Target: Helix-turn-helix domain-containing protein, from Gammaproteobacteria (possibly one domain of it).

Target sequence: MDSLNNIDFKKLTSQQKSIQMKVRLLALAHFKDGYSRTQIAKFLKVSRTNVNKWVQTFLQEGLEGLQEKPRTSRPAKHDNSTLG

Starting minibinder, the first lead: SKYALANKALKILKKEGLSKKELKRFLKIVSDWYIIKMTKDPEEKKETLEYIKKSAKKFKSKKVLFAVKLLKNMSPEALQELKKNLSKYIKAQ

In silico complex, binder last:
């Protein structure tokens, strides 16, 4: 499983042709730098639900899990919305 | 090893007979601790800690609660390893 400290996001992002993959890698690069998921969503103009999904997927599956896939139709409700 | 705490937590969880729902609750807490260790935003840290406290209160087992306490002393790498191994265990159930 990939560690954030060992990932060169600048290099990996430049190697991607897919805009969707570049955005996912940029989200993780900001996460590595300590930005909140809310801040990252604002910076990249994507939903916080998607940012959380990409972070969770990376934690479980590493970079391999981030490969471009069909978009899920609905965000998960537990993405720190506090609806517990 | 650097994964000693993660292995200890996983061993505890496997012995406690938790449902898939309970294991997924624990898995969420592992992810929340990883976020706390990575974020520089005090508000995200505060909100995430509150979520952990609420989620942990739902566990009845003192041993599972002890496993939750181990998480705060784990490195980000150990938390990620635990998330991976716990996810595999859940799928095998």
């Amino acid at each position: 499983m990939d560690s954030l400290n060992n990932i060169d996001f600048k290099k990996l992002t430049s190697q991607q042709k897919s805009i969707q993959m570049k955005v996912r890698l940029l989200a993780l690069a900001h996460f590595k730098d300590g930005y909140s998921r809310t801040q990252i969503a604002k910076f990249l103009k994507v939903s916080r639900t998607n940012v959380n999904k990409w972070v969770q997927t990376f934690l479980q599956e590493g970079l391999e899990g981030l490969q471009e896939k069909p978009r899920t139709s609905r965000p998960a409700k537990h993405d720190n919305s506090t609806l517990g | 090893s650097k994964y000693a705490l993660a292995n200890k937590a996983l061993k505890i969880l496997k012995k406690e007979g938790l449902s898939k729902k309970e294991l997924k609750r624990f898995l969420k807490i592992v992810s929340d601790w990883y976020i706390i260790k990575m974020t520089k935003d005090p508000e995200e840290k505060k909100e995430t800690l509150e979520y952990i406290k609420k989620s942990a209160k739902k566990f009845k087992s003192k041993k599972v609660l002890f496993a939750v306490k181990l998480l705060k002393n784990m490195s980000p790498e150990a938390l990620q390893e635990l998330k991976k191994n716990l996810s595999k265990y859940i799928k095998a159930q």

Nothing here is measured: the structures are modelled, and binding is judged in silico from how a model rates each interface.

## Variant 1: helices 2 and 5

Take K28→R + I35→K + K83→R. In the binder's helix 2, K28 only grazes target N80, while I35 rests on target F31 and R37. In helix 5, K83 lies against target L59 and Q60. Does this trio damage predicted binding to the target?

Result: It does; predicted binding suffers badly, and the starting design stays the current lead. The model finds no pose it trusts, so new contacts can't be read. One likely cost is K35, which sets a charge against greasy F31 and close to the like-charged R37.

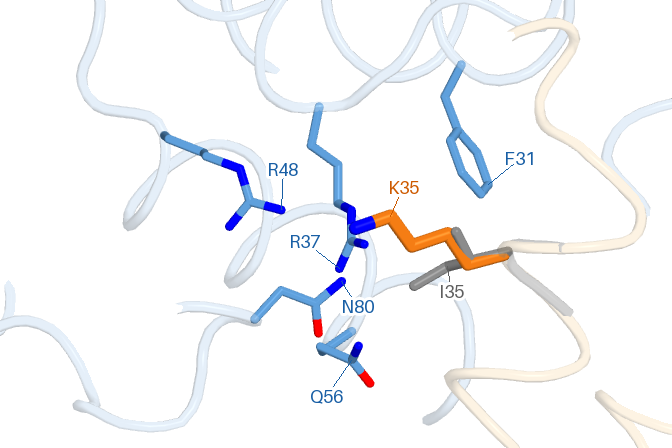
Close-up of I35→K near target F31 and R37, laid onto the earlier pose, with the old side chain gray, the new one orange and the target's residues blue. These views use one predicted model apiece and draw its polar contacts as dashes; the text counts only contacts that most of the models share.

## Variant 2: helices 2 and 5

Now Y34→I + I35→E + Q80→Y. Y34 covers target L4, F31 and L59; its neighbor I35 meets F31 and R37. On helix 5, Q80 touches target M1 and L59, and its side chain hydrogen-bonds to the backbone of D2. Does the variant compromise predicted binding relative to the current lead?

Result: Yes, by a wide margin, so the lead stands. No reliable complex emerges. E35 could in principle attract R37, but it also places a charge against F31, which may be part of the trouble.

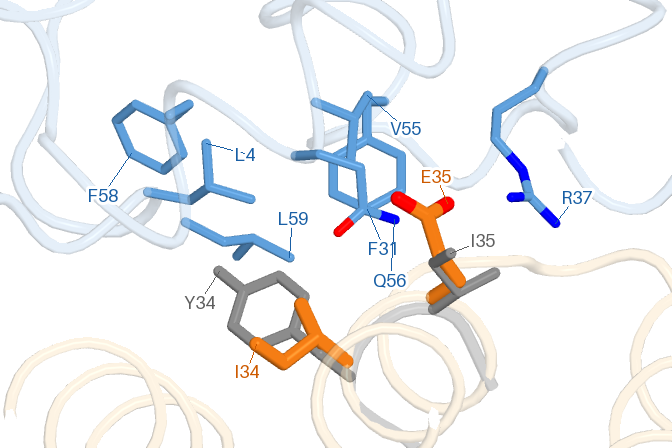
Close-up of Y34→I and I35→E near target L4, F31, R37 and L59, laid onto the earlier pose.

## Variant 3: the loop and helix 5

K40→L + S87→H comes next. K40 sits in the loop after helix 2. Its side chain hydrogen-bonds to the backbone of target D33, its own backbone bonds with that of G34, and it lies against G34. S87, on helix 5, touches target Q60. Would this variant plausibly outcompete the current lead for the target?

Result: Plausibly not; it is predicted to lose heavily, and the lead is kept. The model offers no dependable pose. Leucine cannot make the side-chain hydrogen bond to D33, a probable loss, though H87 may share the blame.

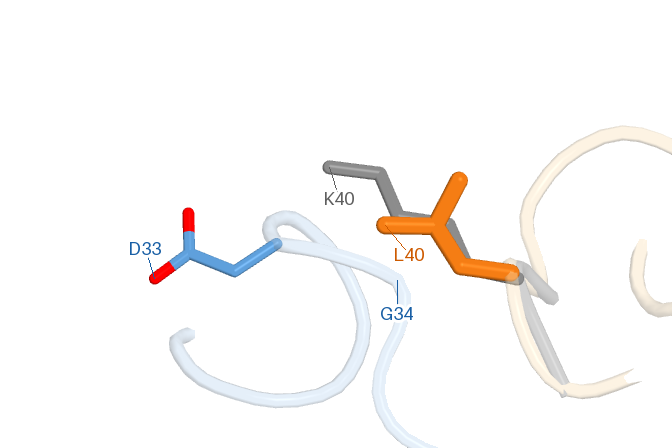
Close-up of K40→L beside target D33 and G34.

## Variant 4: helices 2 and 3

The edits are I35→V + E44→Q + Y51→H. I35 covers target F31 and R37. On helix 3, E44 touches target S36, hydrogen-bonds to the backbone of R37 and forms a salt bridge with R37. Farther along, Y51 meets target N80 and S81. What happens to predicted binding?

Result: It is strongly impaired, and the lead is unchanged. The partners never settle into a believable arrangement. Glutamine is about the size of glutamate but uncharged, so losing the salt bridge to R37 is a reasonable suspect among the three.

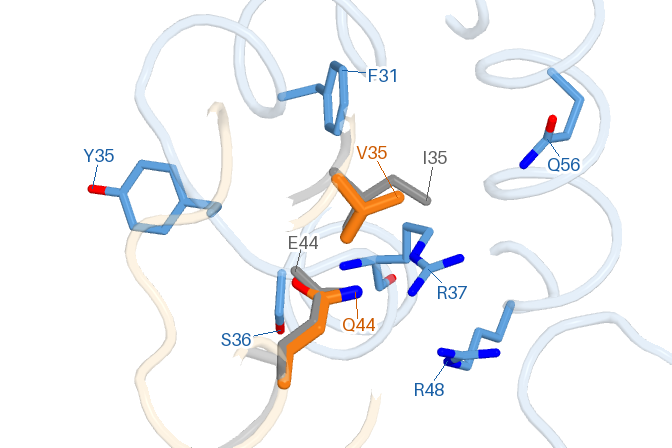
Close-up of I35→V and E44→Q near target F31, S36 and R37, laid onto the earlier pose.

## Variant 5: the end of helix 2

Here the pair is M38→K + T39→K. M38, near the end of helix 2, lies against target L4, F31 and K32. T39, in the loop, is only marginally near G34, Y35 and S36. Better, worse or a tie with the current lead?

Result: Worse, and by a large predicted margin; the lead holds. There is no confident placement to inspect. K38 probably suits this spot poorly, since it puts a positive charge among nonpolar L4 and F31 and beside the target's own K32.

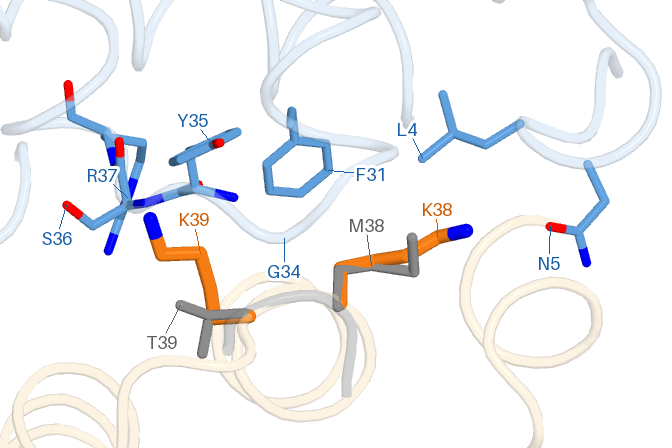
Close-up of M38→K and T39→K near target L4, F31 and G34, laid onto the earlier pose.

## Variant 6: helix 2 and the loop

Consider K28→T + K40→S. K28 makes little more than passing contact with target N80. K40 holds the backbone of target D33 with its side chain and pairs backbone to backbone with G34. Does the variant damage predicted binding?

Result: It does, severely, and the lead remains. Again the modelled complex is too uncertain to read. Serine can hydrogen-bond, but it is much shorter than lysine and may not reach D33. K28→T is not tested alone.

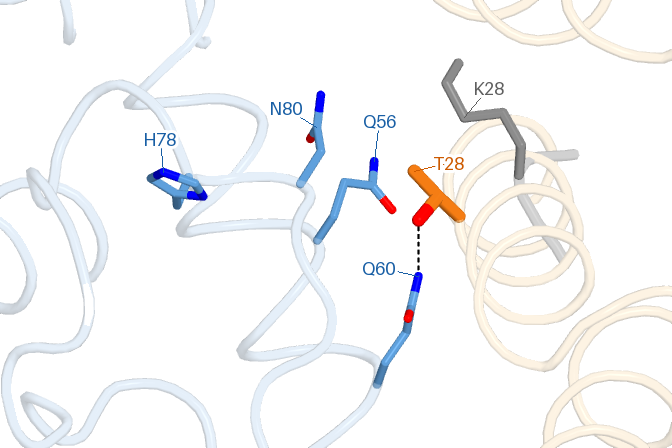
Close-up of K28→T near target Q56, Q60 and N80.

## Variant 7: the loop, helix 3 and helix 5

This one joins D41→E + Y51→M + K84→A. D41, in the loop, touches and hydrogen-bonds to target S36. Y51, on helix 3, lies against N80 and S81. K84, on helix 5, covers target M1. Does predicted binding fall behind the current lead?

Result: Yes, it is predicted to be plainly worse, so the lead is retained. This time the pose is readable. E41 still touches S36 but now hydrogen-bonds to Q39; A84 keeps M1, and I35 gains V55. M51 holds nothing steadily, so the lost aromatic contact is a possible cause.

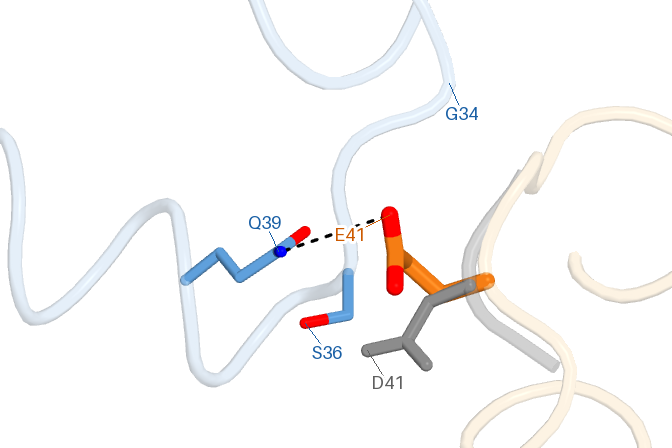
Close-up of D41→E near target G34, S36 and Q39.

## Variant 8: helices 2 and 3

M38→Y + E44→R is the next pair. M38 covers target L4, F31 and K32. E44 touches S36 and binds R37 through both a salt bridge and a hydrogen bond to its backbone. Would the variant plausibly outcompete the current lead?

Result: Plausibly no; predicted binding drops sharply, and the lead carries on. The model commits to no pose. R44 would turn an attraction to R37 into a repulsion, a likely problem, though Y38 is not cleared.

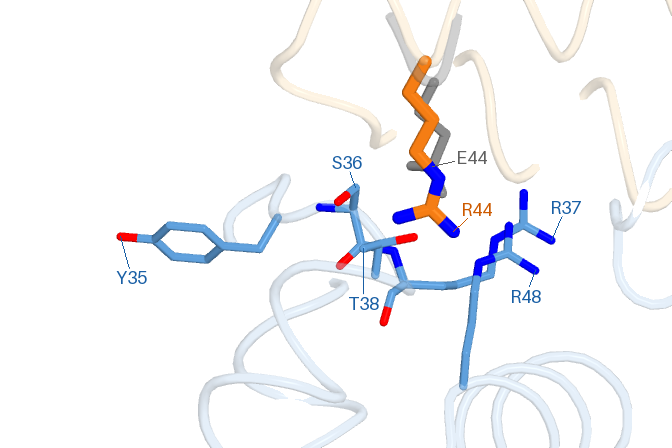
Close-up of E44→R near target S36 and R37, laid onto the earlier pose.

## Variant 9: helices 2 and 5

Try K28→L + E77→D. K28 merely skirts target N80. E77, on helix 5, hydrogen-bonds to target N5. How does the pair affect predicted binding?

Result: It impairs it greatly, and the lead is not replaced. No trustworthy interface is produced. Aspartate keeps the charge but is shorter, so it may fall short of N5; that alone hardly explains so large a drop.

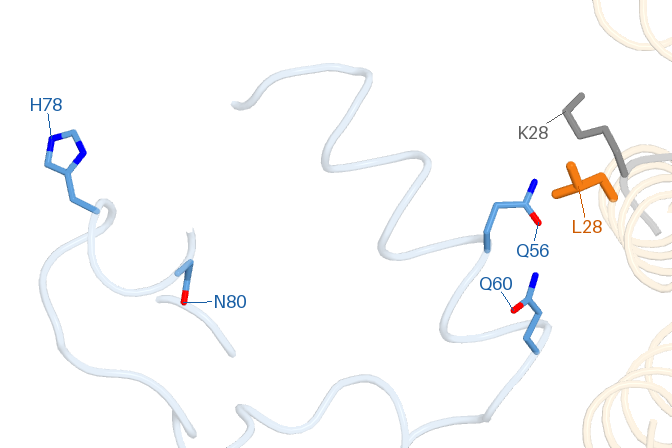
Close-up of K28→L near target Q56, Q60 and N80.

## Variant 10: helix 5

Both substitutions, Q80→L + K83→E, sit on helix 5. Q80 touches target M1 and L59 while its side chain hydrogen-bonds to the backbone of D2. K83 lies against L59 and Q60. Is this better, worse or a tie?

Result: Worse, with a large predicted loss; the lead stays put. The docked arrangement is left unresolved. Leucine cannot keep the hydrogen bond to D2, which may contribute, but the pair can't be separated here.

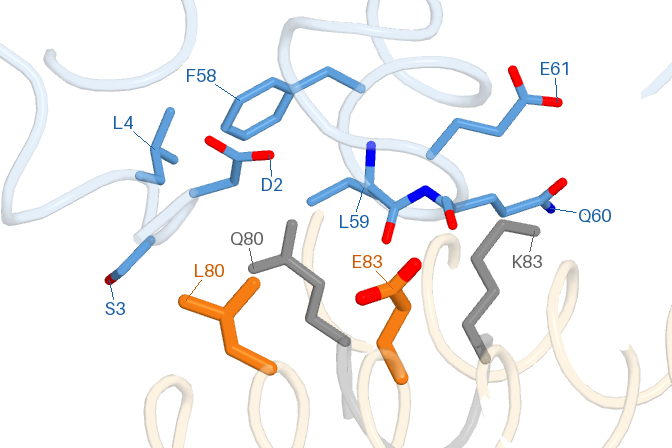
Close-up of Q80→L and K83→E near target D2, L59 and Q60.

## Variant 11: the loop and helix 5

The variant is D41→K + K84→L. D41 touches target S36 and hydrogen-bonds to it. K84 rests on target M1. Does the change damage predicted binding?

Result: It does, heavily, and the lead is untouched. The model gives no solid pose. Reversing the charge at 41, in a neighborhood that includes the target's R37, is a possible cost. L84 may matter too.

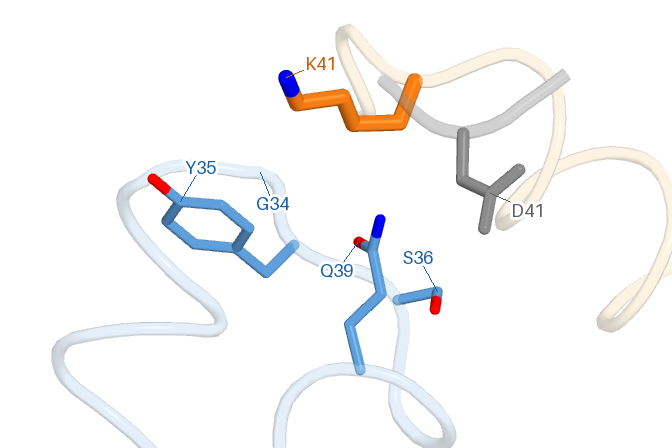
Close-up of D41→K near target S36 and Q39.

## Variant 12: helices 2 and 3

Next, S31→N + E44→L. S31, on helix 2, hydrogen-bonds to target Q56. E44 makes its salt bridge and backbone hydrogen bond with R37, and touches S36. Does the variant compromise predicted binding relative to the current lead?

Result: Yes, very much so, and the lead survives. No pose earns confidence. Leucine has no charge to offer R37, so E44→L is a natural suspect, while the effect of N31 stays unknown.

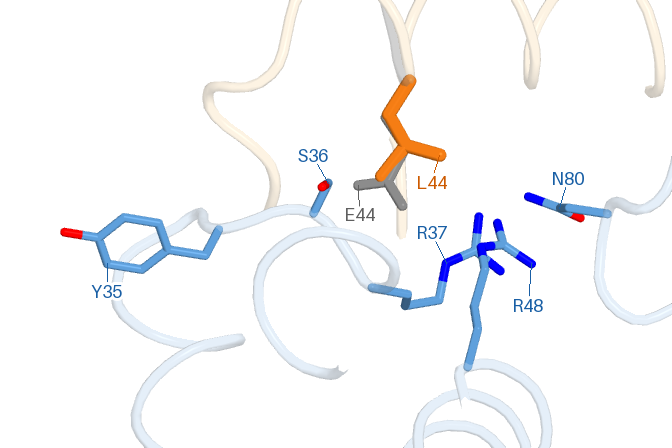
Close-up of E44→L near target S36 and R37, laid onto the earlier pose.

## Variant 13: helices 2, 3 and 5

Three substitutions combine: I35→V + Y51→W + Q80→L. I35 covers target F31 and R37, Y51 lies against N80 and S81, and Q80 reaches the backbone of D2 while touching M1 and L59. Would this variant plausibly win against the current lead?

Result: Plausibly not; a large loss is predicted, and the lead is kept. The complex can't be placed with confidence. Valine offers F31 less nonpolar surface than isoleucine, but that is a small change, and the contacts don't show which edit does the harm.

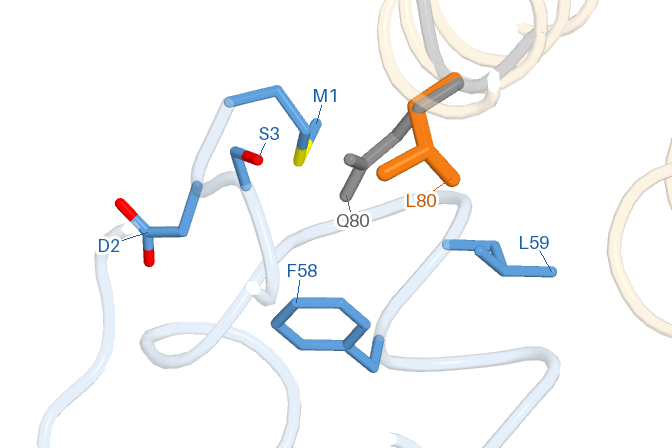
Close-up of Q80→L near target M1, D2 and L59, laid onto the earlier pose.

## Variant 14: helix 2, the loop and helix 3

M38→A + D41→V + E44→A trims a connected stretch. M38 covers target L4, F31 and K32; D41 hydrogen-bonds to S36; E44 touches S36 and forms the salt bridge with R37. What becomes of predicted binding?

Result: It is impaired by a wide margin, and the lead holds its place. No credible pose remains. All three replacements are nonpolar and two are small, so the lost charge opposite R37 is one probable cause among several.

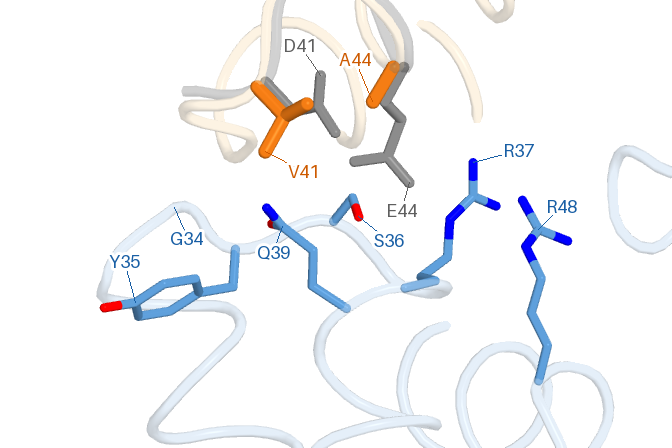
Close-up of D41→V and E44→A near target S36 and R37, laid onto the earlier pose.

## Variant 15: helices 2 and 5

Now S31→A + D32→S + K83→M. S31 hydrogen-bonds to target Q56. D32, next to it on helix 2, has no steady target contact. K83 lies against L59 and Q60. Better, worse or a tie?

Result: Better, by a plain predicted margin, so this becomes the current lead, carrying A31, S32 and M83. A31 and M83 both touch L59, and S32 still touches nothing steadily. Elsewhere, L27 gains Q60, I35 gains V55 and T39 hydrogen-bonds to the backbone of G34, while M38 loses L4. Two nonpolar side chains meeting nonpolar L59 is a plausible reason, with credit shared.

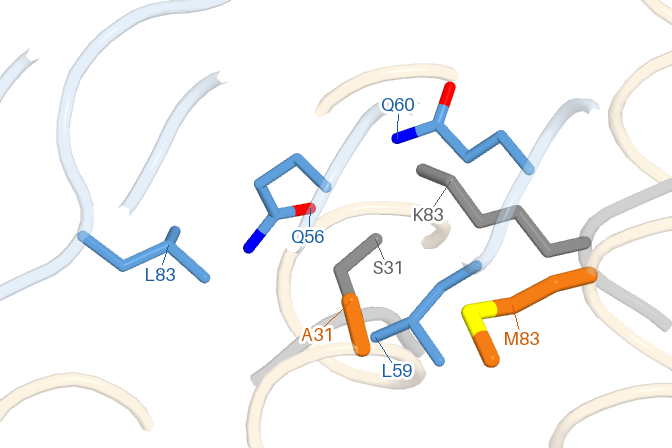
Close-up of S31→A and K83→M near target Q56, L59 and Q60.

## Variant 16: helix 2

On the new lead, take Y34→F + I35→R. Y34 covers target F31 and L59. I35 now meets F31, R37 and V55. Does the pair damage predicted binding?

Result: It does; binding is predicted to be plainly worse, and the lead of variant 15 remains. F34 adds L4 to its contacts, M38 regains L4 and K32, and Q80 hydrogen-bonds to the backbone of L4. R35 hydrogen-bonds to N52 but loses V55 and sits near R37, so like-charge repulsion may outweigh the gains.

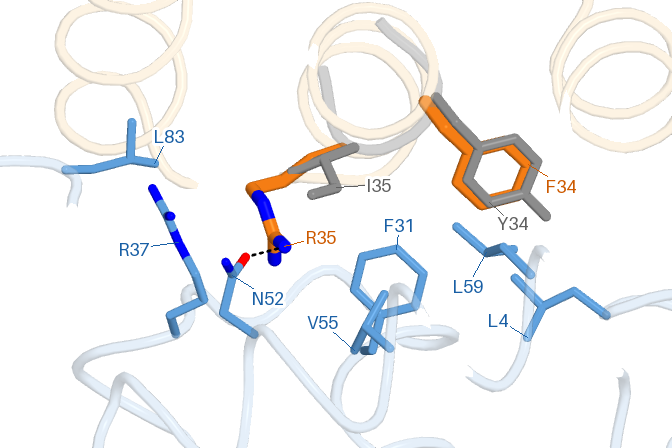
Close-up of Y34→F and I35→R near target F31, R37, N52 and V55.

## Variant 17: helices 3 and 5

The pair is E44→Q + Q80→M. E44 touches S36 and R37, with a hydrogen bond to the backbone of R37 and a salt bridge to it. Q80 hydrogen-bonds to the backbone of D2. Does the variant compromise predicted binding relative to the current lead?

Result: Yes, by a large margin, and the lead is unchanged. The model loses its confident pose. Each substitution gives up a polar feature, and Q44's missing charge opposite R37 is again a fair suspicion.

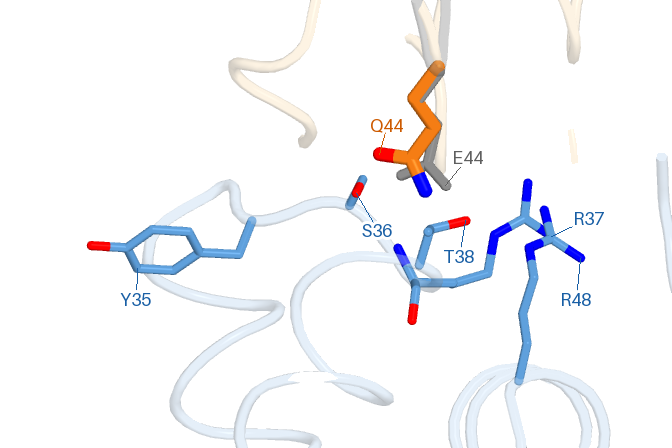
Close-up of E44→Q near target S36 and R37, laid onto the earlier pose.

## Variant 18: helices 2 and 3

Consider S32→N + E44→D. S32 has no steady contact with the target. E44 touches S36 and R37, and holds R37 by a salt bridge and a backbone hydrogen bond. Would the variant plausibly outcompete the current lead?

Result: Plausibly yes; a large predicted improvement makes it the new lead, with N32 and D44 carried forward. N32 hydrogen-bonds to Q56, and K28 now touches Q56 too. D44 keeps S36 and the salt bridge, though not the backbone hydrogen bond; T39 also loses its bond to G34. The new polar pairing with Q56 may help, but the two edits aren't separated.

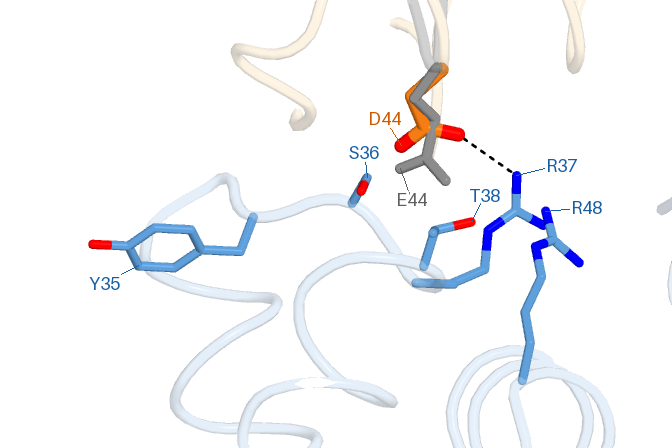
Close-up of E44→D near target S36 and R37.

## Variant 19: helices 2 and 5

Finally, Y34→N + Q80→E, made on that lead. Y34 covers target F31 and L59. Q80 is now only loosely near D2, S3 and L4. What is the effect on predicted binding?

Result: It is greatly impaired, so the lead of variant 18 stays. N34 keeps L59 but loses F31. E80 touches and hydrogen-bonds to S3, and M38 picks up L4 and K32. Replacing a large aromatic with a small polar side chain probably costs more than these contacts return.

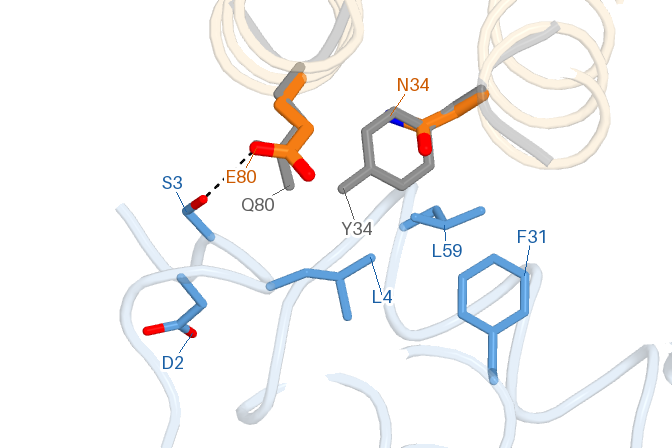
Close-up of Y34→N and Q80→E near target S3, F31 and L59.

## The overall best

Variant 18 is the best design, predicted to be far better than the start. It differs by S31→A, D32→N, E44→D and K83→M.

Final sequence: SKYALANKALKILKKEGLSKKELKRFLKIVANWYIIKMTKDPEDKKETLEYIKKSAKKFKSKKVLFAVKLLKNMSPEALQELMKNLSKYIKAQ

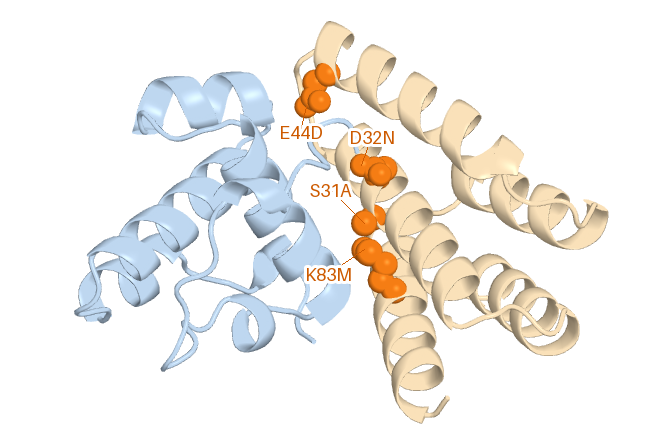
The whole final complex, with the target pale blue, the binder pale orange and the side chains that differ from the start as orange spheres.

## What this target wants from a binder

The predictions favor a nonpolar patch on helix 2 facing the target's F31, V55 and L59. Y34, I35 and M38 form its core, and no replacement tried at any of them appears in an improved design. At 35, lysine, glutamate and arginine all accompany losses, so charge there looks unwise; even valine does, though never alone. A31 and M83 extend the patch onto L59.

Around it, the predictions favor specific polar partners. Position 44 wants an acid opposite R37: aspartate appears in the best design, whereas glutamine, arginine, leucine and alanine all come with heavy losses. Asparagine at 32 suits Q56. In the loop, K40 looks worth keeping for its hold on D33 and G34, and D41 for its place beside S36.

Some advice stays tentative. Every substitution tried at Y51, Q80 and K84 accompanies a loss, but always in company, so keeping the original residue is the cautious choice, not a proven need. What the predictions most clearly advise against is placing charge in the nonpolar patch, or removing the negative charge that faces R37.